# Tuning a minibinder against a DUF1579 protein

The target was a DUF1579 domain-containing protein from an Acidobacteriota bacterium. The binding site lay across several of its strands and the adjoining loops, where aromatic and other nonpolar side chains mixed with charged ones.

Target sequence: MMLILPTIMRRLFFTFAVCFGSLSASGQSAKQLAAVLGSWEGESKCMVADSPCHDEQVLYQITTDRKDPDHLNLDEYKIVDGSPDFMGTLECRYHAKQSALSCTGNTSRQDDWELHVFGESMSGTLKIEGGKLYRRIALHKAKDK

Starting minibinder, 63 residues: LLEEVREFFDAIKSGAITDNREIRQRILRFLEEARAEGDDDALKLLFQILGYFADRNPFFGDA

Predicted structure:
Amino acid sequence: MMLILPTIMRRLFFTFAVCFGSLSASGQSAKQLAAVLGSWEGESKCMVADSPCHDEQVLYQITTDRKDPDHLNLDEYKIVDGSPDFMGTLECRYHAKQSALSCTGNTSRQDDWELHVFGESMSGTLKIEGGKLYRRIALHKAKDK
Amino acid sequence: LLEEVREFFDAIKSGAITDNREIRQRILRFLEEARAEGDDDALKLLFQILGYFADRNPFFGDA
């Protein structure tokens, strides 16, 4: 009767563990991260006058560093005559509770990117110089690539 | 790869390469290669290059 003791332990543990959904929360976070990775397309609207900043069509490609899964890279492209033109890479941190990316860019300008993910939509802002709104971002998830 | 990235950085600093589009395209290709190989030292240096170039070109990384 080698199963009597483990079965009793498992029944009692299973009974009390049913009230805890912590395993479901961990699976939710992994699914949220997987949904962020990949390609995002849309608009980056310039919110300032009298600057070289202009409204752009953009492609963001989001990848992860395998050694630090909370650290994401965001490769930025402007669409110029229908073709992506690489503009640089942002270092981002993913915040699963907020479904958000916080990214840094130009340090002398104090670039502060904040992007929020909702389903297949992503939106947010670039603020500079400690809080000046510079860009508004509105994207949708691209299917392949 | 790290050695090639060092030579590239030296070329940027010395002014042997000045074309912004060429610099961006080479950074992208090095990033892709370093990511595929898992070369953390090359990635670290590439982010230093990104910072160096961005400080001198205010539209770099602005999209």

All structures and binding outcomes described here were computed, and none was measured.

At the start, the binder's second helix lay against target Y77, F86 and M87, with salt bridges to target D75 and D85. Its third helix met target K67, T89 and E91, and its C-terminal tail ran past target M87 and G88, reaching target R109 and R135. Each step made one or more replacements in the running best, which was initially this starting design.

## Step 1: R21I/L28F/R35V

All three replacements fell in the binder's second helix. R21 had only grazed target D85, L28 had rested against target Y77 and F86, and R35 had formed a salt bridge with target D75.

The combination was expected to reduce affinity sharply and was discarded. No reliable bound arrangement emerged. Valine cannot replace arginine's charge, so losing the salt bridge was a plausible cost, though the three effects could not be separated.

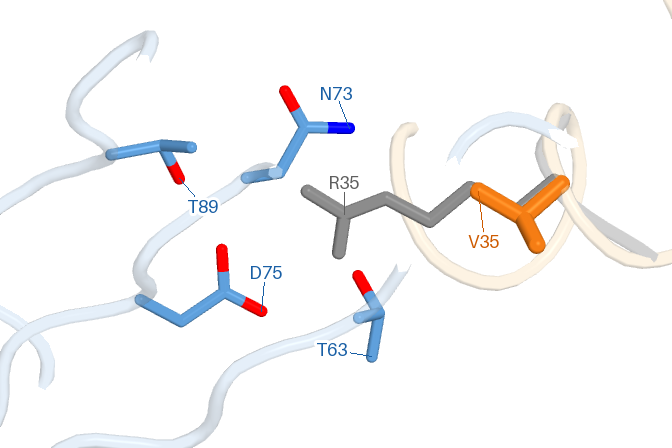
R35V overlaid on the earlier pose, with the old side chain gray, the new one orange, and target T63, N73, D75 and T89 blue. The close-ups each come from a single predicted structure, whose polar contacts are dashed; some don't hold up in repeat predictions, and the text doesn't count them.

## Step 2: R24K/R35H/A63M

In the second helix, R24 had paired with target D85, hydrogen-bonded to the backbone of target F86, and lain against target F86 and M87. R35 had paired with target D75. The terminal A63 had nestled among target E76, K78 and M87, its backbone hydrogen-bonding to target S44 and Y60.

A large reduction in affinity was expected, and the variant, which could not be placed with confidence, was dropped. Lysine lacks arginine's broad hydrogen-bonding group, histidine is shorter and mostly neutral, and methionine needs more room than alanine. Any of these could have contributed.

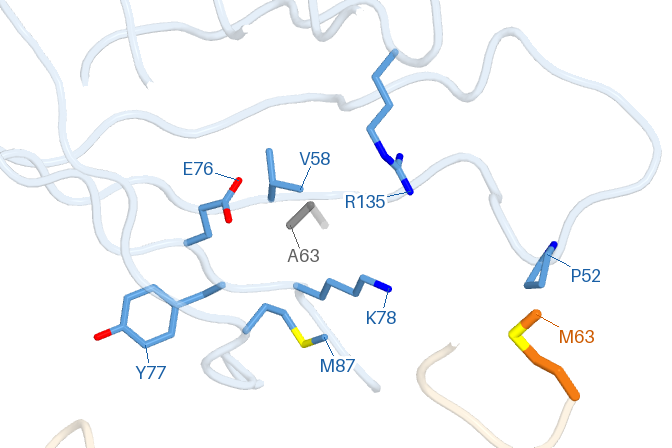
A63M overlaid on the earlier pose, near target E76, K78 and M87.

## Step 3: I27L

Binder I27, in the second helix, had leaned on the ring of target F86.

Exchanging it for leucine was expected to reduce affinity greatly, so isoleucine stayed. The variant's position on the target was uncertain. The two side chains share size and hydrophobicity but branch at different carbons, which suggested that shape mattered, either against the ring or within the binder.

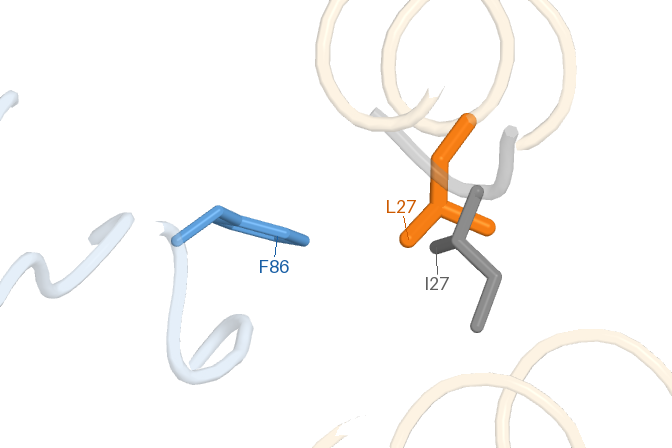
I27L beside target F86.

## Step 4: L31F

One helical turn along, binder L31 had made only glancing contact with target F86 and T89.

Expected affinity was about the same with phenylalanine, and the running best kept leucine. The new ring settled against target T89, and the backbone of binder P58 gained a hydrogen bond to target R109. There seemed to be room for a larger group, but the added contacts brought no clear benefit.

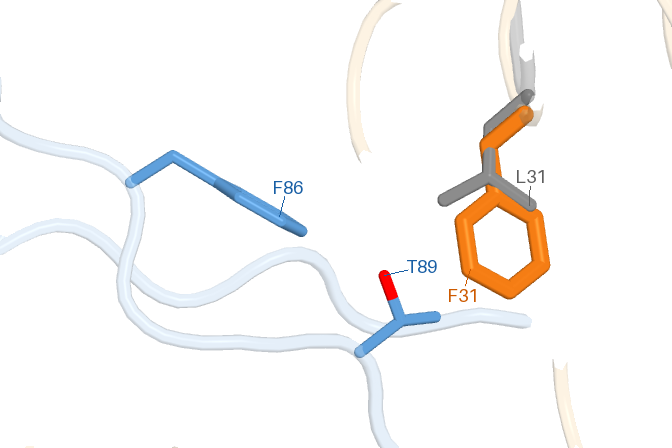
L31F with target F86 and T89.

## Step 5: L28F

This step took one replacement from step 1 on its own. Binder L28 had sat against the aromatic pair of target Y77 and F86.

Phenylalanine was expected to reduce affinity and was not kept. It still touched both rings, and binder D62 gained packing against target Y134, so the contacts did not explain the decline. A flat, rigid ring may simply have fitted less comfortably than leucine.

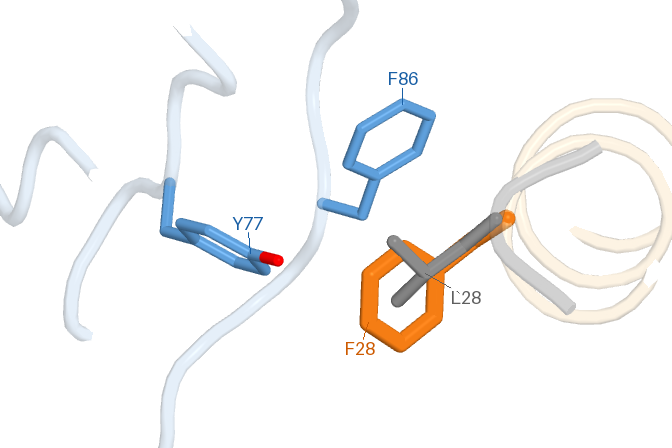
L28F with target Y77 and F86.

## Step 6: G38Y/D40T/F59Y

Binder G38, in the loop before the third helix, had had no consistent partner. D40, in that helix, had formed a salt bridge with target K67, and F59 in the tail had rested on target P52.

Together these were expected to reduce affinity, leaving the running best unchanged. The model gave no dependable picture of the complex. Threonine removed a charge that suited the target's lysine, and losing glycine may have strained the loop, but neither effect was isolated.

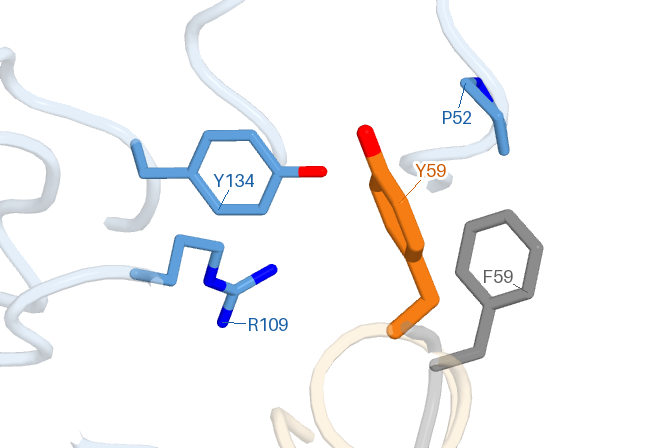
F59Y with target P52, R109 and Y134.

## Step 7: L28I

Binder L28, the neighbor of target Y77 and F86, became its isomer isoleucine.

The expected result was a steep reduction in affinity, and leucine was retained. No trustworthy contacts could be read. Isoleucine branches next to the backbone, which may have made it a more awkward fit between the helix and the two rings.

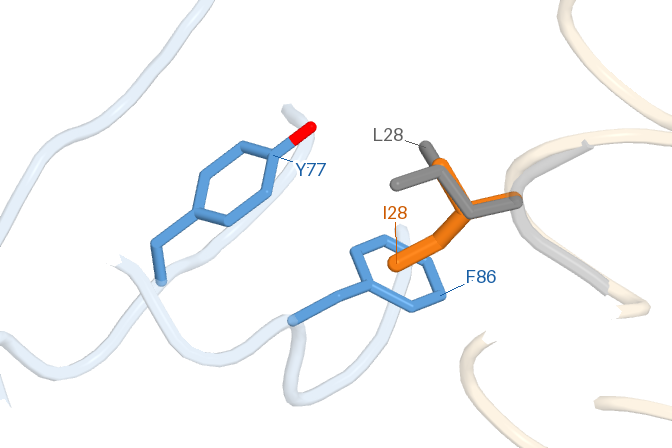
L28I overlaid on the earlier pose, beside target Y77 and F86.

## Step 8: L28W

Tryptophan took the same leucine's place against target Y77 and F86.

It was expected to reduce affinity severely and was rejected, with no convincing bound structure. Since phenylalanine had been less damaging, excess bulk was a reasonable explanation, although isoleucine had shown that matching leucine's size was not enough.

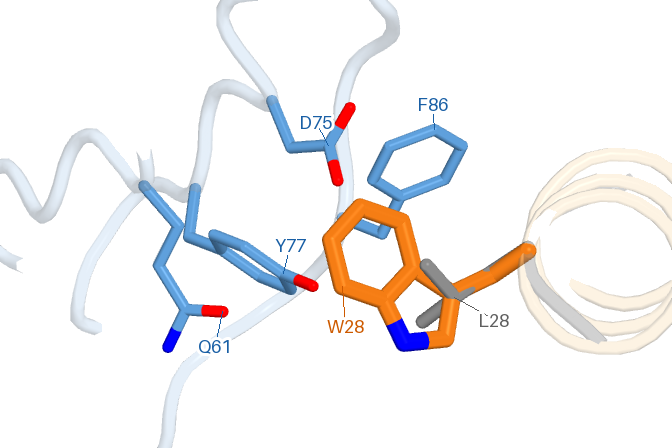
L28W overlaid on the earlier pose, among target Q61, D75, Y77 and F86.

## Step 9: K44D

Binder K44, in the third helix, had made no lasting contact with the target. Aspartate reversed its charge.

This replacement was expected to enhance affinity, and the variant became the running best. D44 formed a salt bridge with target K67, while binder D40 gained one with target R66. The likely reason was electrostatic: a positive group near two basic target residues had given way to a negative one.

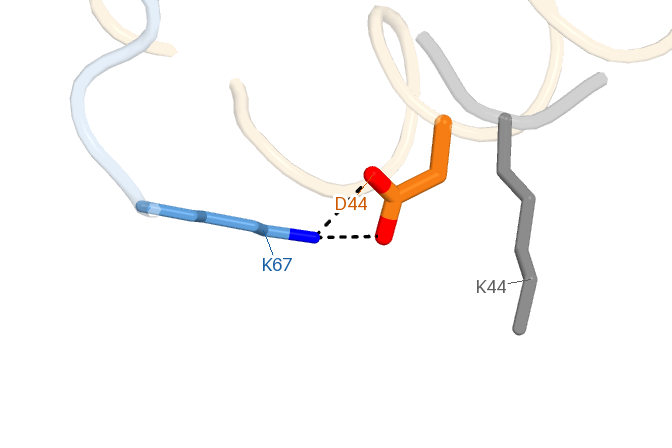
K44D with target K67.

## Step 10: R24H/L28V/L31N

With D44 in place, three second-helix positions changed. R24 had engaged target D85, F86 and M87, L28 had contacted target Y77 and F86, and L31 had brushed target F86 and T89.

The trio was expected to reduce affinity heavily and was set aside. Its binding geometry was unresolved. Histidine probably could not sustain arginine's salt bridge, while valine and asparagine offered less nonpolar surface to the target's rings. Their individual shares were unknown.

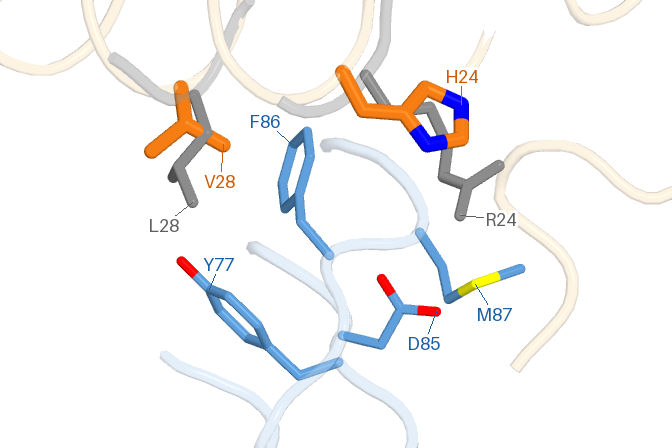
R24H/L28V with target Y77, D85, F86 and M87.

## Step 11: L28D

Aspartate replaced binder L28 where it had met target Y77 and F86.

A major reduction in affinity was expected, so the running best stood. The variant had no well-defined placement. Burying a charge against aromatic rings is costly, but three nonpolar alternatives had also fared worse alone, suggesting that this position needed leucine's shape as well as its hydrophobicity.

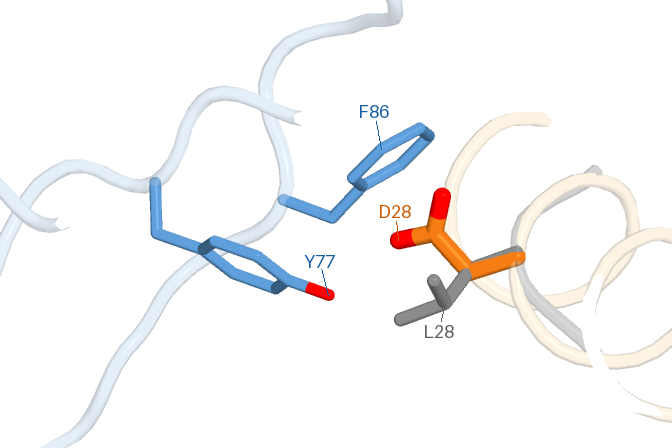
L28D overlaid on the earlier pose, next to target Y77 and F86.

## Step 12: F60L/D62F/A63L

In the binder's tail, F60 had covered target G88. D62 had made salt bridges with target R109 and R135 and a hydrogen bond to target Y134. A63 had been tucked against target E76, K78 and M87, its backbone held by target S44 and Y60.

This more hydrophobic tail was expected to reduce affinity drastically and was not adopted. Where it would bind was unclear. Phenylalanine could not balance the arginines' charge, and leucine may have crowded the terminus, though neither was tested alone.

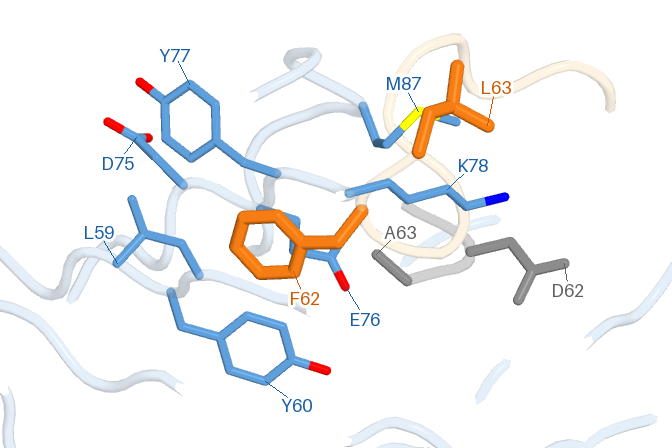
D62F/A63L overlaid on the earlier pose, near target Y60, E76, K78 and M87.

## Step 13: L28I/L31K/D40E

Binder L28 had touched target Y77 and F86, and L31 had skimmed target F86 and T89. D40 had paired with target R66 while lying against target K67.

The set was expected to reduce affinity and went no further. I28 kept both aromatic contacts, and K31 gained a salt bridge with target D75 and a hydrogen bond to target T89, but E40 scarcely reached target R66. The setback was milder than for L28I alone, perhaps because K31 or the inherited D44 partly compensated.

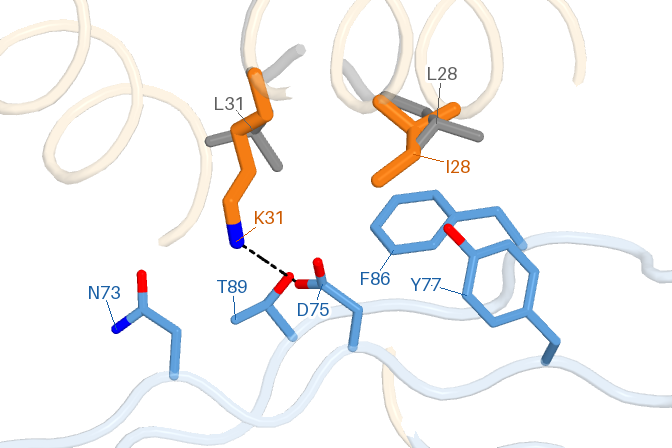
L28I/L31K with target N73, D75, Y77, F86 and T89.

## Step 14: G61L

In the tail, binder G61 had shared a backbone-to-backbone hydrogen bond with target M87.

Adding leucine's side chain was expected to reduce affinity, and glycine remained. L61 reached target G88, L90 and G105, but the hydrogen bond disappeared, as did the contact between binder F60 and target G88. Glycine's small size and flexibility probably let the tail approach the strand more closely.

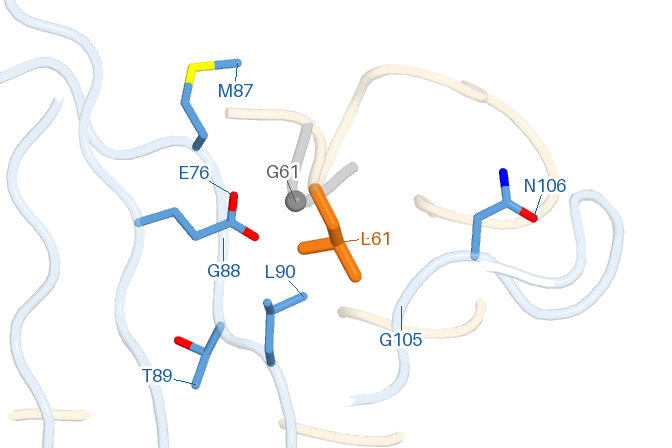
G61L with target M87, G88, L90 and G105.

## Step 15: D40W/G61Y/D62W

Aromatic residues replaced binder D40, which had engaged target R66 and K67; G61, which had bonded to the backbone of target M87; and D62, the partner of target R109, Y134 and R135.

They were expected to reduce affinity by a wide margin, and none was kept. No credible complex was predicted. The variant removed two acids facing basic patches and added bulk where leucine had already been unfavorable, leaving several plausible causes.

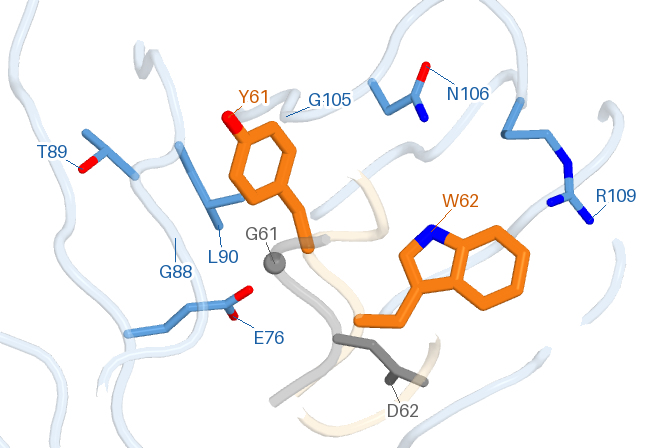
G61Y/D62W with target E76, G88, L90, N106 and R109.

## Step 16: F60K

Binder F60 had laid its ring over target G88.

With lysine there, affinity was expected to be much reduced, so phenylalanine stayed. The model could not settle on a bound position. Glycine leaves a strand's backbone exposed, a surface that probably suited a flat ring better than a flexible, charged chain.

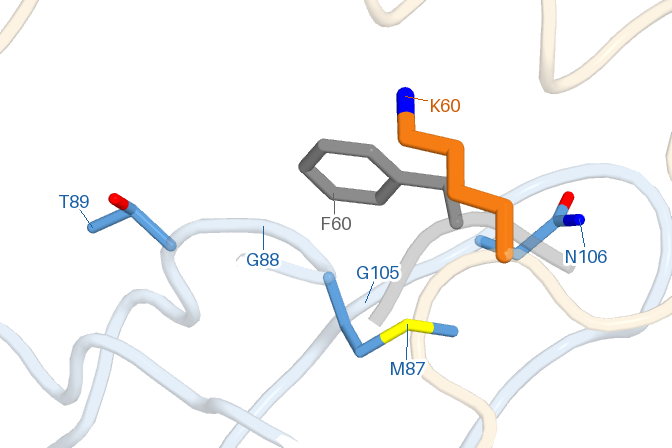
F60K with target M87, G88, T89, G105 and N106.

## Step 17: E32Q/F47Y/A54K

Binder E32, in the second helix, had lacked a steady target partner. In the third helix, F47 had lain against target N73, T89 and E91, and the backbone of A54 had hydrogen-bonded to target N106.

The combination was expected to enhance affinity and became the running best. Q32 still had no regular contact. Y47 stayed against target T89 and E91, and its backbone hydrogen-bonded to target N106. K54 formed a salt bridge with target E76 and touched target T107.

Elsewhere, binder L31 settled onto target T89, and binder R35 gained contact with target N73 and a hydrogen bond to target T89. Binder D44 lost its salt bridge with target K67, binder D55 its hydrogen bond to target T107, and binder F60 its contact with target G88. The new charge pair and closer seating of the second helix may have outweighed those losses, but no single replacement could be credited.

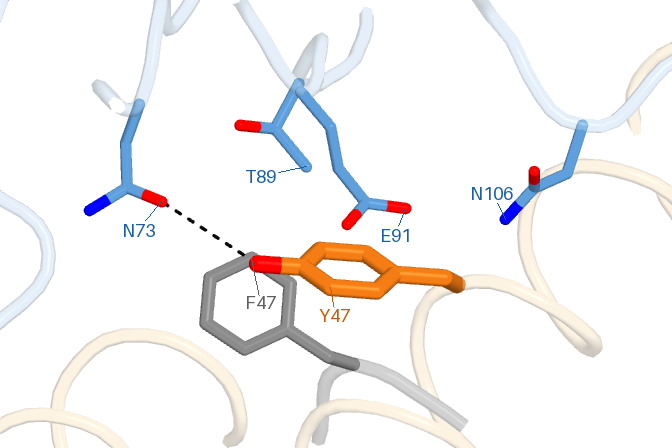
F47Y with target N73, T89, E91 and N106.

## The best design and what the target favored

The overall best carried E32Q/K44D/F47Y/A54K. Together, these were expected to enhance affinity greatly over the start, and the interface was predicted with confidence.

Final sequence: LLEEVREFFDAIKSGAITDNREIRQRILRFLQEARAEGDDDALDLLYQILGYFKDRNPFFGDA

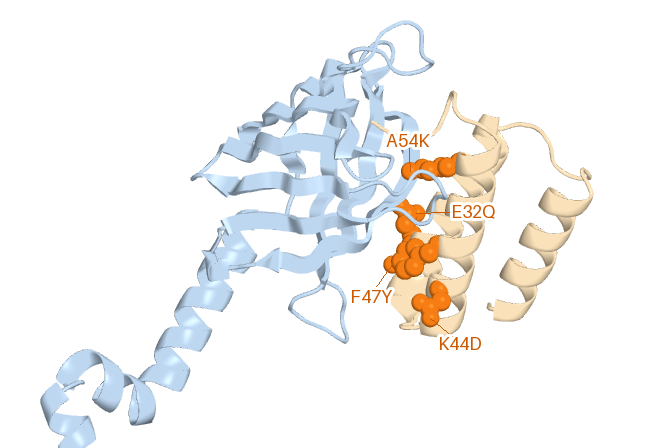
The whole final complex, with the target pale blue, the binder pale orange, and side chains that differ from the start as orange spheres.

The predictions favored closely matched aliphatic side chains against target F86: isoleucine at binder position 27 and leucine at 28. Position 31 tolerated phenylalanine without gain. Around these, the best design kept arginines at 24 and 35 for target D85 and D75, although those were only ever replaced alongside other residues.

On the third helix, the predictions favored aspartates at 40 and 44 near target R66 and K67. Only D44's benefit was isolated, and its salt bridge did not persist. Tyrosine at 47, over target T89 and E91, and lysine at 54, facing target E76, were favored as a set with glutamine at 32. In the tail, the preferred pattern was phenylalanine at 60, glycine at 61 and, on evidence from combined replacements, aspartate at 62 for target R109 and R135 and a small alanine at 63.

The predictions argued against reshaping positions 27 and 28, putting charge at 28 or 60, enlarging the tail's small residues, or trading salt bridges for hydrophobic bulk.